Variants of a minibinder against a DUF484 domain-containing protein

The target was a DUF484 domain-containing protein from Alphaproteobacteria.

Target sequence: MTMSDNTAQSDTDMIREFLISNPDFVREDAELFSLIVETDRDDGAIDLGAAARDKLRHEIRQLKSLNESIVETARANLATQSQIHMAVLALLEAESLAGLDKKMSNRLTGALGVDVCRVLIEGHAPVQAAESILGAASGFVGDVLGDHVELLGPVDPANAHALYGQQGARVSSQAIVRLDFNGQDGLMALAARDAHLFQSGQGTELLNFLARAVERMVVQWLHQT

Starting binder sequence: MSLQENMASQLHTRDMAQKKLAEVQAAPPTPQNQNDIEILKMQLKTIEKERKEVAAAIAAEQS

Predicted starting complex, target first:
């Protein structure tokens, strides 16, 4: 009679629990101990105590490595969150769209540790002095993002200049987030010369928070001169 | 990115903007199309200025 997978797993669990509760069971059963010891080494010899200690040492090393990774990740996340908070606070000092453009050019890049930040807004009228908040022709956001709401990874040389102007020659990684200004399409694009700063598969919760903050600040002044 | 790669990126951006401008100019006039024309003309003006700067830099590098 073949047991089901669920029944076989339950039996395995009961055997495991029994052995955990009775640590001397194998050692006190000479036949069972000899069988386990015989299969461990090339010459049929086994040291069950050494094998158990090696397994525990491996598990301890894995847990230590995981703990160190969690601590490193937590520190990086806290630093990133602090950078986003400082960036938003700097942008909140702006009193006009031109003021916001200046804050993005001068303060936001420093606060985030990126080399360039651009907001491109479909249909936004050209402003000669603008550096960060710029207009784009209809369809530009779709050309860059397709149907996606975000894109992280290497800068594409084909559109590097369209996104970043002259800085496009210097940057290697990017984060692009779709913006919506009450139905008017746009994007926020961040780029850095560090090729590893923005990678696909990264969590984007803080980046999206920044994008929503920028979106709301821009809409206050959009269509004002 | 090398100066030659930068020039290539600028030329690609120019070509795409010129293509889009031609499409919008051929389409029926609308307020959106007129606005797109103004944006694209400004972009092309900026690209031309920057292209001349990169071309001069390439010439200086080869001297």
């Amino acid at each position: 009679m073949t047991m089901s997978d669920n029944t076989a797993q339950s039996d395995t669990d009961m055997i495991r629990e029994f052995l955990i509760s009775n640590p001397d069971f194998v050692r006190e059963d000479a036949e069972l101990f000899s069988l386990i010891v015989e299969t461990d080494r090339d010459d049929g010899a086994i040291d069950l105590g050494a094998a158990a200690r090696d397994k525990l040492r491996h598990e301890i090393r894995q847990l230590k490595s995981l703990n160190e990774s969690i601590v490193e990740t937590a520190r990086a996340n806290l630093a990133t969150q602090s950078q986003i908070h400082m960036a938003v606070l700097a942008l909140l000092e702006a009193e006009s769209l031109a003021g916001l453009d200046k804050k993005m050019s001068n303060r936001l890049t420093g606060a985030l540790g990126v080399d360039v930040c651009r907001v491109l807004i479909e249909g936004h009228a050209p402003v000669q002095a603008a550096e960060s908040i710029l207009g784009a022709a209809s369809g530009f956001v779709g050309d860059v993002l397709g149907d996606h709401v975000e894109l992280l990874g290497p800068v594409d040389p084909a559109n590097a200049h369209a996104l970043y102007g002259q800085q496009g020659a210097r940057v290697s990684s990017q984060a692009i987030v779709r913006l919506d200004f009450n139905g008017q399409d746009g994007l926020m694009a961040l780029a850095a010369r560090d090729a590893h700063l923005f990678q696909s598969g990264q969590g984007t919760e803080l980046l999206n928070f920044l994008a929503r903050a920028v979106e709301r600040m821009v809409v206050q002044w959009l269509h004002q001169t | 990115m090398s100066l030659q790669e930068n020039m290539a990126s600028q030329l690609h951006t120019r070509d795409m903007a010129q293509k889009k401008l031609a499409e919008v100019q051929a389409a029926p006039p609308t307020p959106q199309n007129q606005n797109d024309i103004e944006i694209l003309k400004m972009q092309l003006k900026t690209i031309e200025k920057e292209r001349k700067e990169v071309a001069a830099a390439i010439a200086a590098e080869q001297s």

All structures and changes in binding described here were computed, and none was measured.

The first variant, Asn35→Tyr/Asp36→Glu, was a far poorer predicted binder than the starting design, which served as the reference until bettered. The binder's Asn35 had only grazed target Gly123, whereas Asp36 had rested against the target loop at Ala137 and Ser138, hydrogen bonding to the serine's backbone and side chain. The variant could not be placed reliably, so neither the bulkier ring nor the longer acid could be singled out.

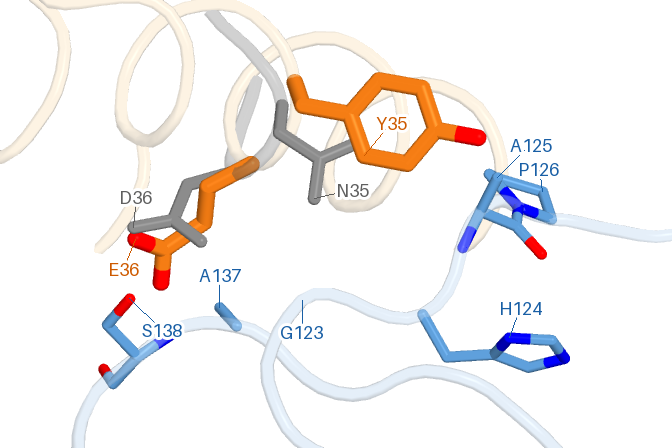
Asn35→Tyr/Asp36→Glu laid onto the reference pose near target Gly123 to Pro126, Ala137 and Ser138, with old side chains gray, new ones orange and target residues blue. Each close-up shows one of several predicted models, with close polar atoms joined by dashes; only those that persist from model to model count as bonds in the text.

With Gln32→Thr/Asn35→Tyr, predicted binding was reduced. Gln32 had formed a hydrogen bond to target Ser138, which a shorter threonine might not reach, but again no dependable pose emerged. Tyr35, shared with the previous variant, was a plausible cause, although it was never tested alone.

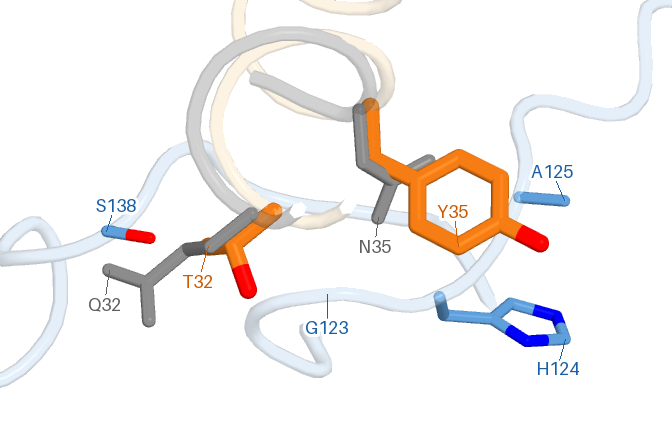
Gln32→Thr/Asn35→Tyr with target Gly123, His124, Ala125 and Ser138.

Glu50→Asp increased predicted affinity and became the reference. In the binder's second helix, the glutamate had hydrogen bonded to target His161 and leaned on Gln166. The aspartate lay against both of these helical residues and hydrogen bonded to each, suggesting that the shorter chain positioned the same charge more suitably.

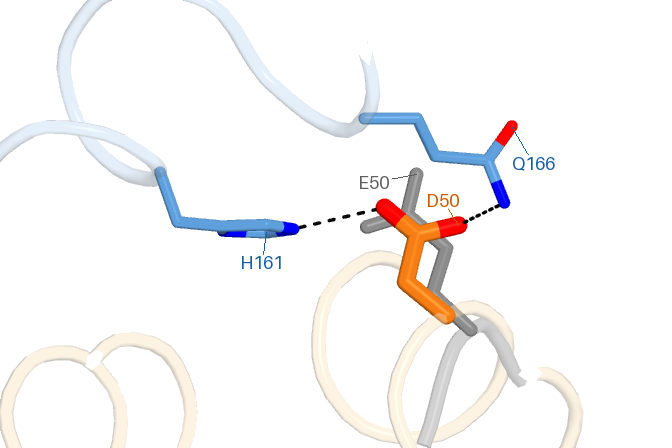
Glu50→Asp with target His161 and Gln166.

His12→Val, in the first helix, left predicted binding essentially unchanged and was not retained. Valine met target Ala158 as histidine had, so this small nonpolar contact apparently did not require a ring. Added contacts from binder Ser9 to target Pro157 and from binder Thr13 to target His161 brought no evident benefit.

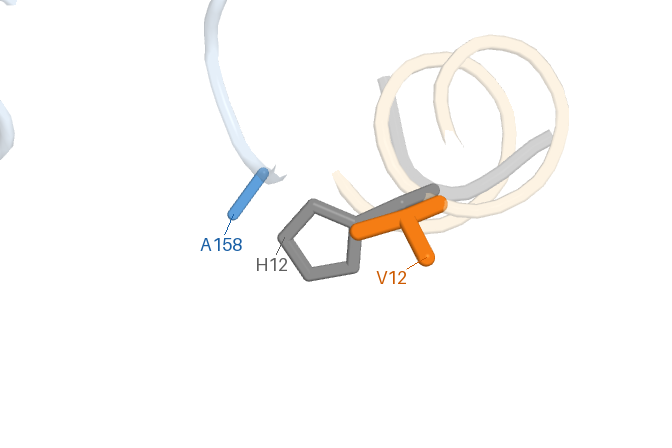
His12→Val beside target Ala158.

The Ile39→His variant was expected to be a much weaker binder. From the second helix, isoleucine had bridged the target's loop residues Gly123 and Pro126 and strand residues Gly135 and Ala136. Histidine kept the strand and reached Ala137 but gave up Gly123 and Pro126, while binder Thr13 and Glu38 lost touch with target Ala162 and Pro126, respectively. A flat, polar ring probably fitted this surface less well than a branched hydrocarbon.

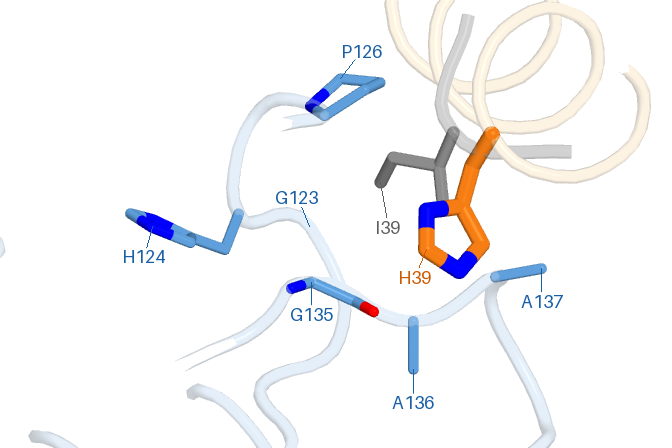
Ile39→His among target Gly123, His124, Pro126 and Gly135 to Ala137.

Glu38→Met/Ile47→Thr was predicted to be harmful. Methionine preserved the contact with target Pro126 and added Ala125, and threonine, like isoleucine, touched target His161. These contacts did not explain the decline, and either mutation could have caused it.

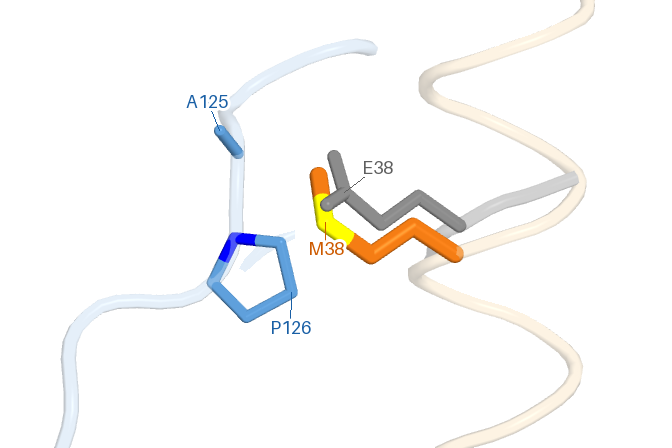
Glu38→Met with target Ala125 and Pro126.

Predicted affinity decreased with Met1→Tyr. The binder's terminal methionine had lain against target Pro157 and Ala169, with a hydrogen bond between its backbone and that of Ala169. Tyrosine still touched Ala169 but lost Pro157 and the bond, losses that a new contact between binder Thr13 and target His161 apparently did not offset.

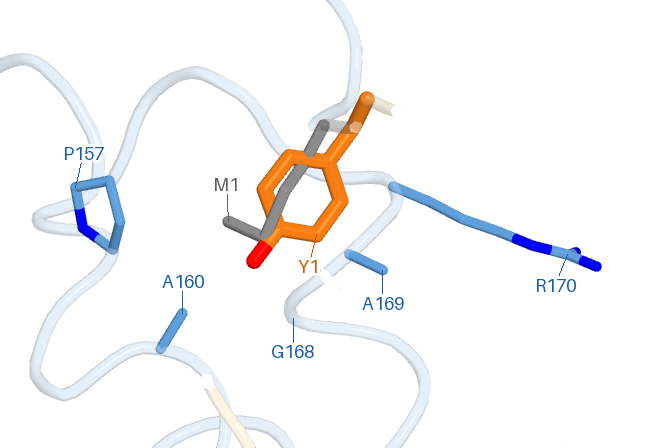
Met1→Tyr near target Pro157, Ala160 and Gly168 to Arg170.

Lys20→Ser greatly reduced predicted binding. Lysine had extended from the first helix to touch target Ala137 and hydrogen bond to the backbone of Ser138, whereas serine made no lasting contact. Serine can also donate a hydrogen bond, but it was presumably too short to span the gap.

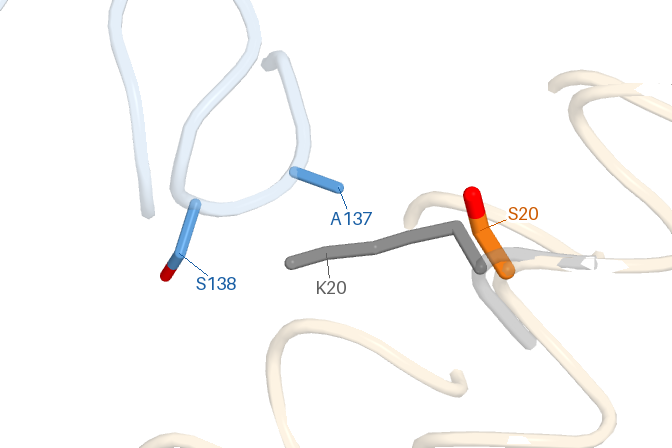
Lys20→Ser opposite target Ala137 and Ser138.

Asn6→Ser/His12→Arg gave a poorer predicted binder. The contact of binder position 6 with target Ala169 became marginal, and arginine only brushed Pro157 and Ala158 where histidine had sat against Ala158. Loosening at either point on the first helix could have been responsible.

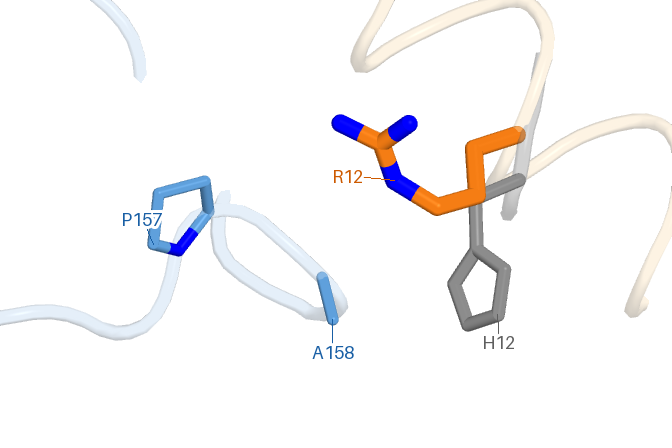
His12→Arg near target Pro157 and Ala158.

For Ile39→Tyr, predicted affinity decreased sharply. No reliable arrangement was found, leaving the fate of the contacts with target Gly123, Pro126, Gly135 and Ala136 unknown. Together with the histidine variant, this suggested that the site accommodated polar aromatic rings poorly.

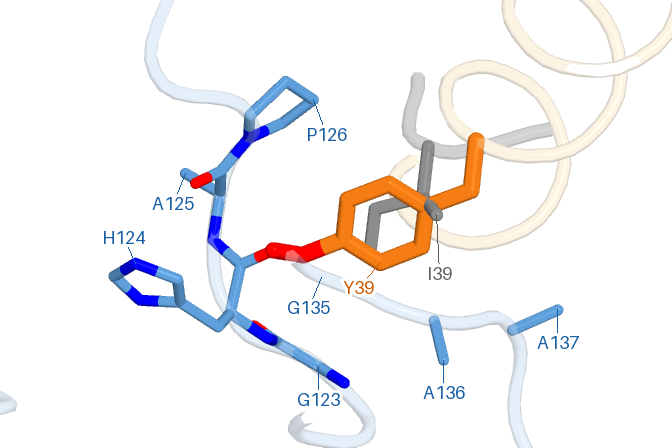
Ile39→Tyr with target Gly123 to Pro126 and Gly135 to Ala137.

Asn6→Leu was expected to make a weaker binder. Asparagine had adjoined target Ala169, but the variant was modelled in another pose, with leucine against target Arg75, Leu78 and Ala79. The added hydrophobic group may have favored a competing surface, so the result said little about its fit at the original site.

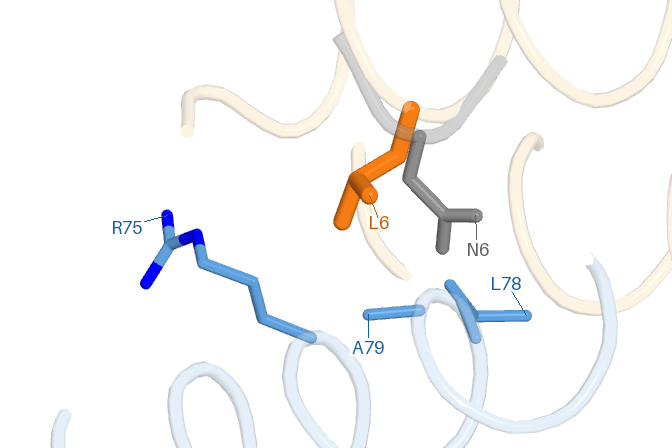
Asn6→Leu by target Arg75, Leu78 and Ala79, with the old binder laid onto the new pose.

With Ser9→Met/Met42→Ser, predicted binding was greatly improved, and both mutations joined Asp50 in the reference. Position 9 exchanged a hydrogen bond to the backbone of target Pro157 for packing against His161, Gly168 and Ala169. Position 42 kept target Pro126 but relinquished Gln128. Elsewhere, binder Thr13 gained target His161, binder Ile39 gained target His124, and binder Met1 lost target Pro157. A flexible, nonpolar methionine covering the target's helical surface offered a plausible explanation, but neither mutation was tested separately.

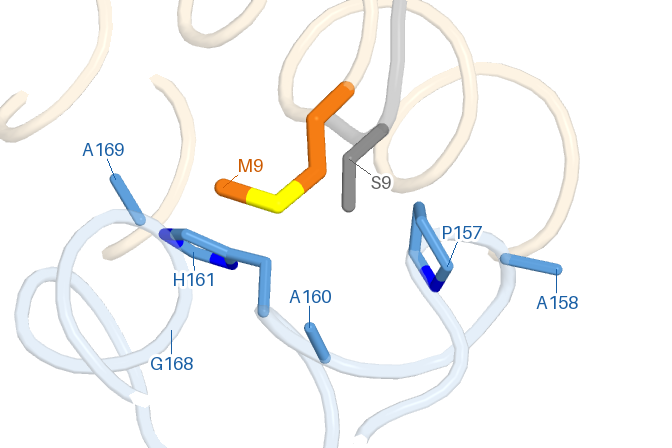
Ser9→Met among target Pro157, Ala158, Ala160, His161, Gly168 and Ala169.

Ser42→Asn was predicted to be harmless but offered no gain, and serine stayed. Both side chains lay against target Pro126, which seemed to accept either small polar neighbor.

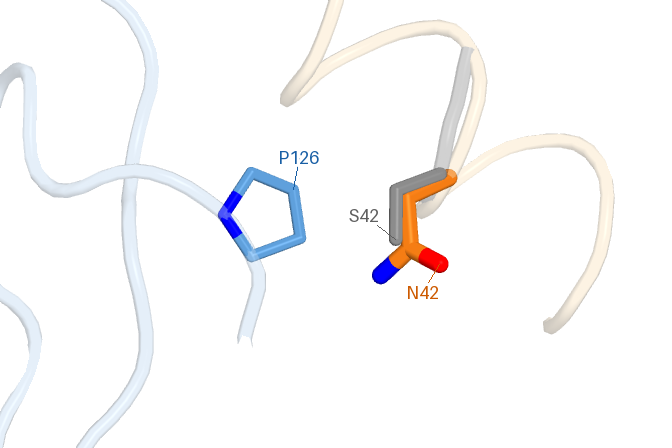
Ser42→Asn beside target Pro126.

After Ile47→Leu, predicted affinity remained about level, and the reference stood. Leucine maintained the contact with target His161, as might be expected of a side chain so similar in size and hydrophobicity.

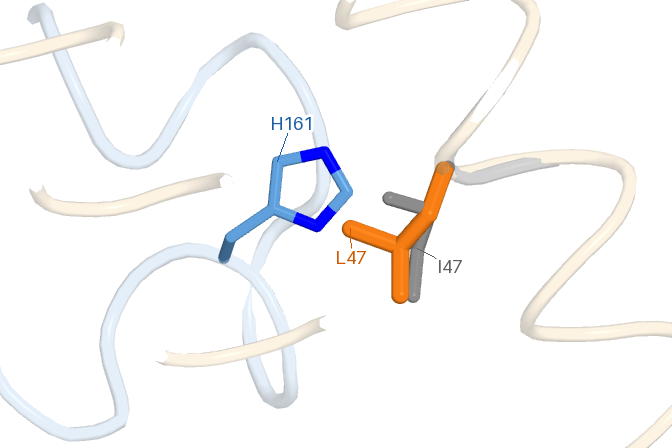
Ile47→Leu beside target His161.

Asp36→Arg/Glu38→Thr produced a comparable predicted binder and was not carried forward. Its pose, however, differed. Position 36 left target Ala137 and Ser138, and the arginine instead lay on Leu92, hydrogen bonded to the backbones of Leu92 and Ala94, and formed a salt bridge with Glu95. Position 38 moved from target Pro126 to Arg216. The similar outcome therefore did not show that the original interface tolerated these mutations.

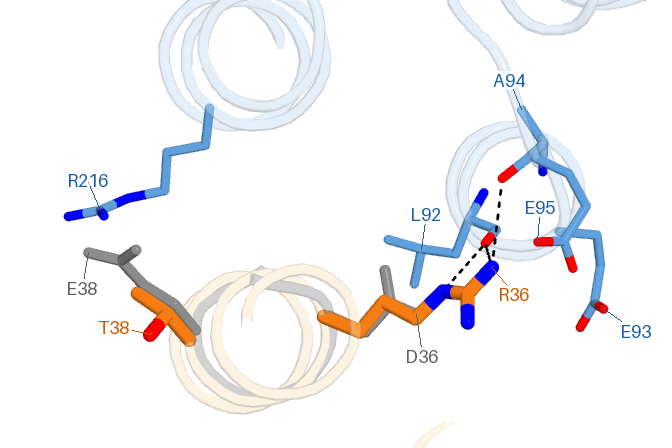
Asp36→Arg/Glu38→Thr by target Leu92 to Glu95 and Arg216, with the old binder laid onto the new pose.

Gln10→Val was predicted to be helpful and entered the reference. Glutamine had rested on target His161, which valine scarcely reached, so the contacts did not account for the gain. A smaller side chain may have eased crowding around that histidine.

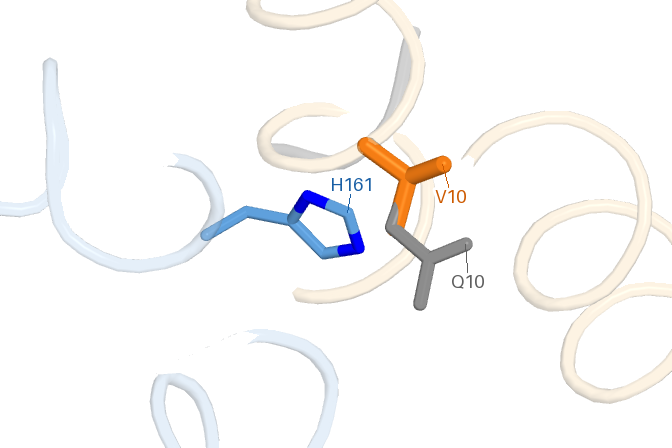
Gln10→Val near target His161.

Met1→Phe/Ile47→Lys was expected to yield a far weaker binder. Phenylalanine kept target Ala169, restored the backbone hydrogen bond to it and reached Pro157, while lysine, like the isoleucine in this reference, only skimmed target His161. Binder Val10 and Asp50 gained packing against that histidine, but binder Met9 shifted from target His161 and Gly168 toward Pro157. This displacement or the new positive charge may have been costly, although the two mutations could not be separated.

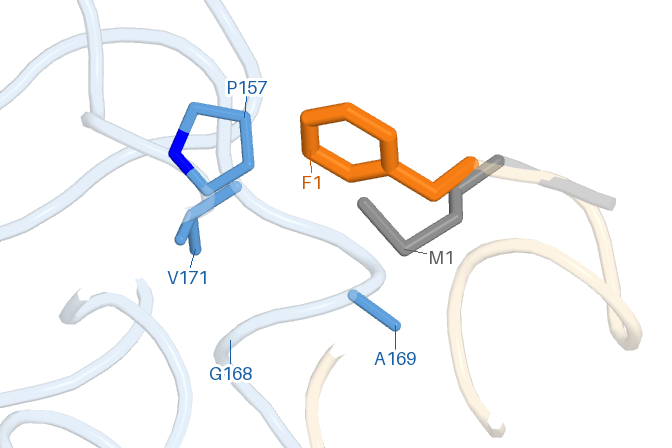
Met1→Phe with target Pro157, Gly168, Ala169 and Val171.

The best design overall carried Ser9→Met/Gln10→Val/Met42→Ser/Glu50→Asp. It was a far better predicted binder than the starting design, and its interface was modelled with confidence.

Final binder sequence: MSLQENMAMVLHTRDMAQKKLAEVQAAPPTPQNQNDIEILKSQLKTIEKDRKEVAAAIAAEQS

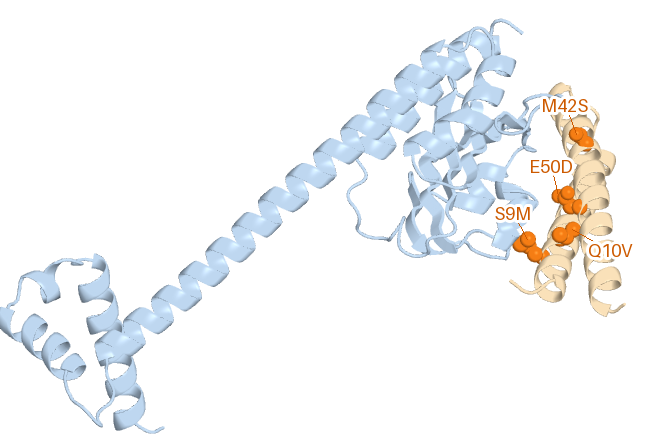
The final complex, with the target pale blue, the binder pale orange and side chains that differ from the start as orange spheres.

The predictions favored a binder that engaged two regions of this target. Against the target's helical surface around His161, Gln166, Gly168 and Ala169, they preferred a short acid at binder position 50, valine over glutamine at 10, and a flexible, nonpolar methionine at 9, the last assessed only together with serine at 42. In the final model, Asp50 hydrogen bonded to target His161 but merely touched Gln166, which bonded to binder Glu53, so the extra bond seen earlier was an uncertain explanation for its advantage. Binder Met1 and Asn6, both against target Ala169, were best retained.

Against the target's loops and strand around Pro126 and Ala136 to Ser138, the predictions favored a branched aliphatic residue at binder position 39 and a long hydrogen bond donor at 20. Binder Gln32 and Asp36 supplied further bonds to target Ser138, and binder Gln43 bonded to the backbone of target Gly135, although their individual worth was not isolated. There was latitude for valine at 12, asparagine at 42 and leucine at 47. The predictions argued most clearly against polar rings at 39 and a short side chain at 20, also against tyrosine at 1 and leucine at 6, and, on the evidence of paired mutations only, against tyrosine at 35 and polar or charged residues at 47.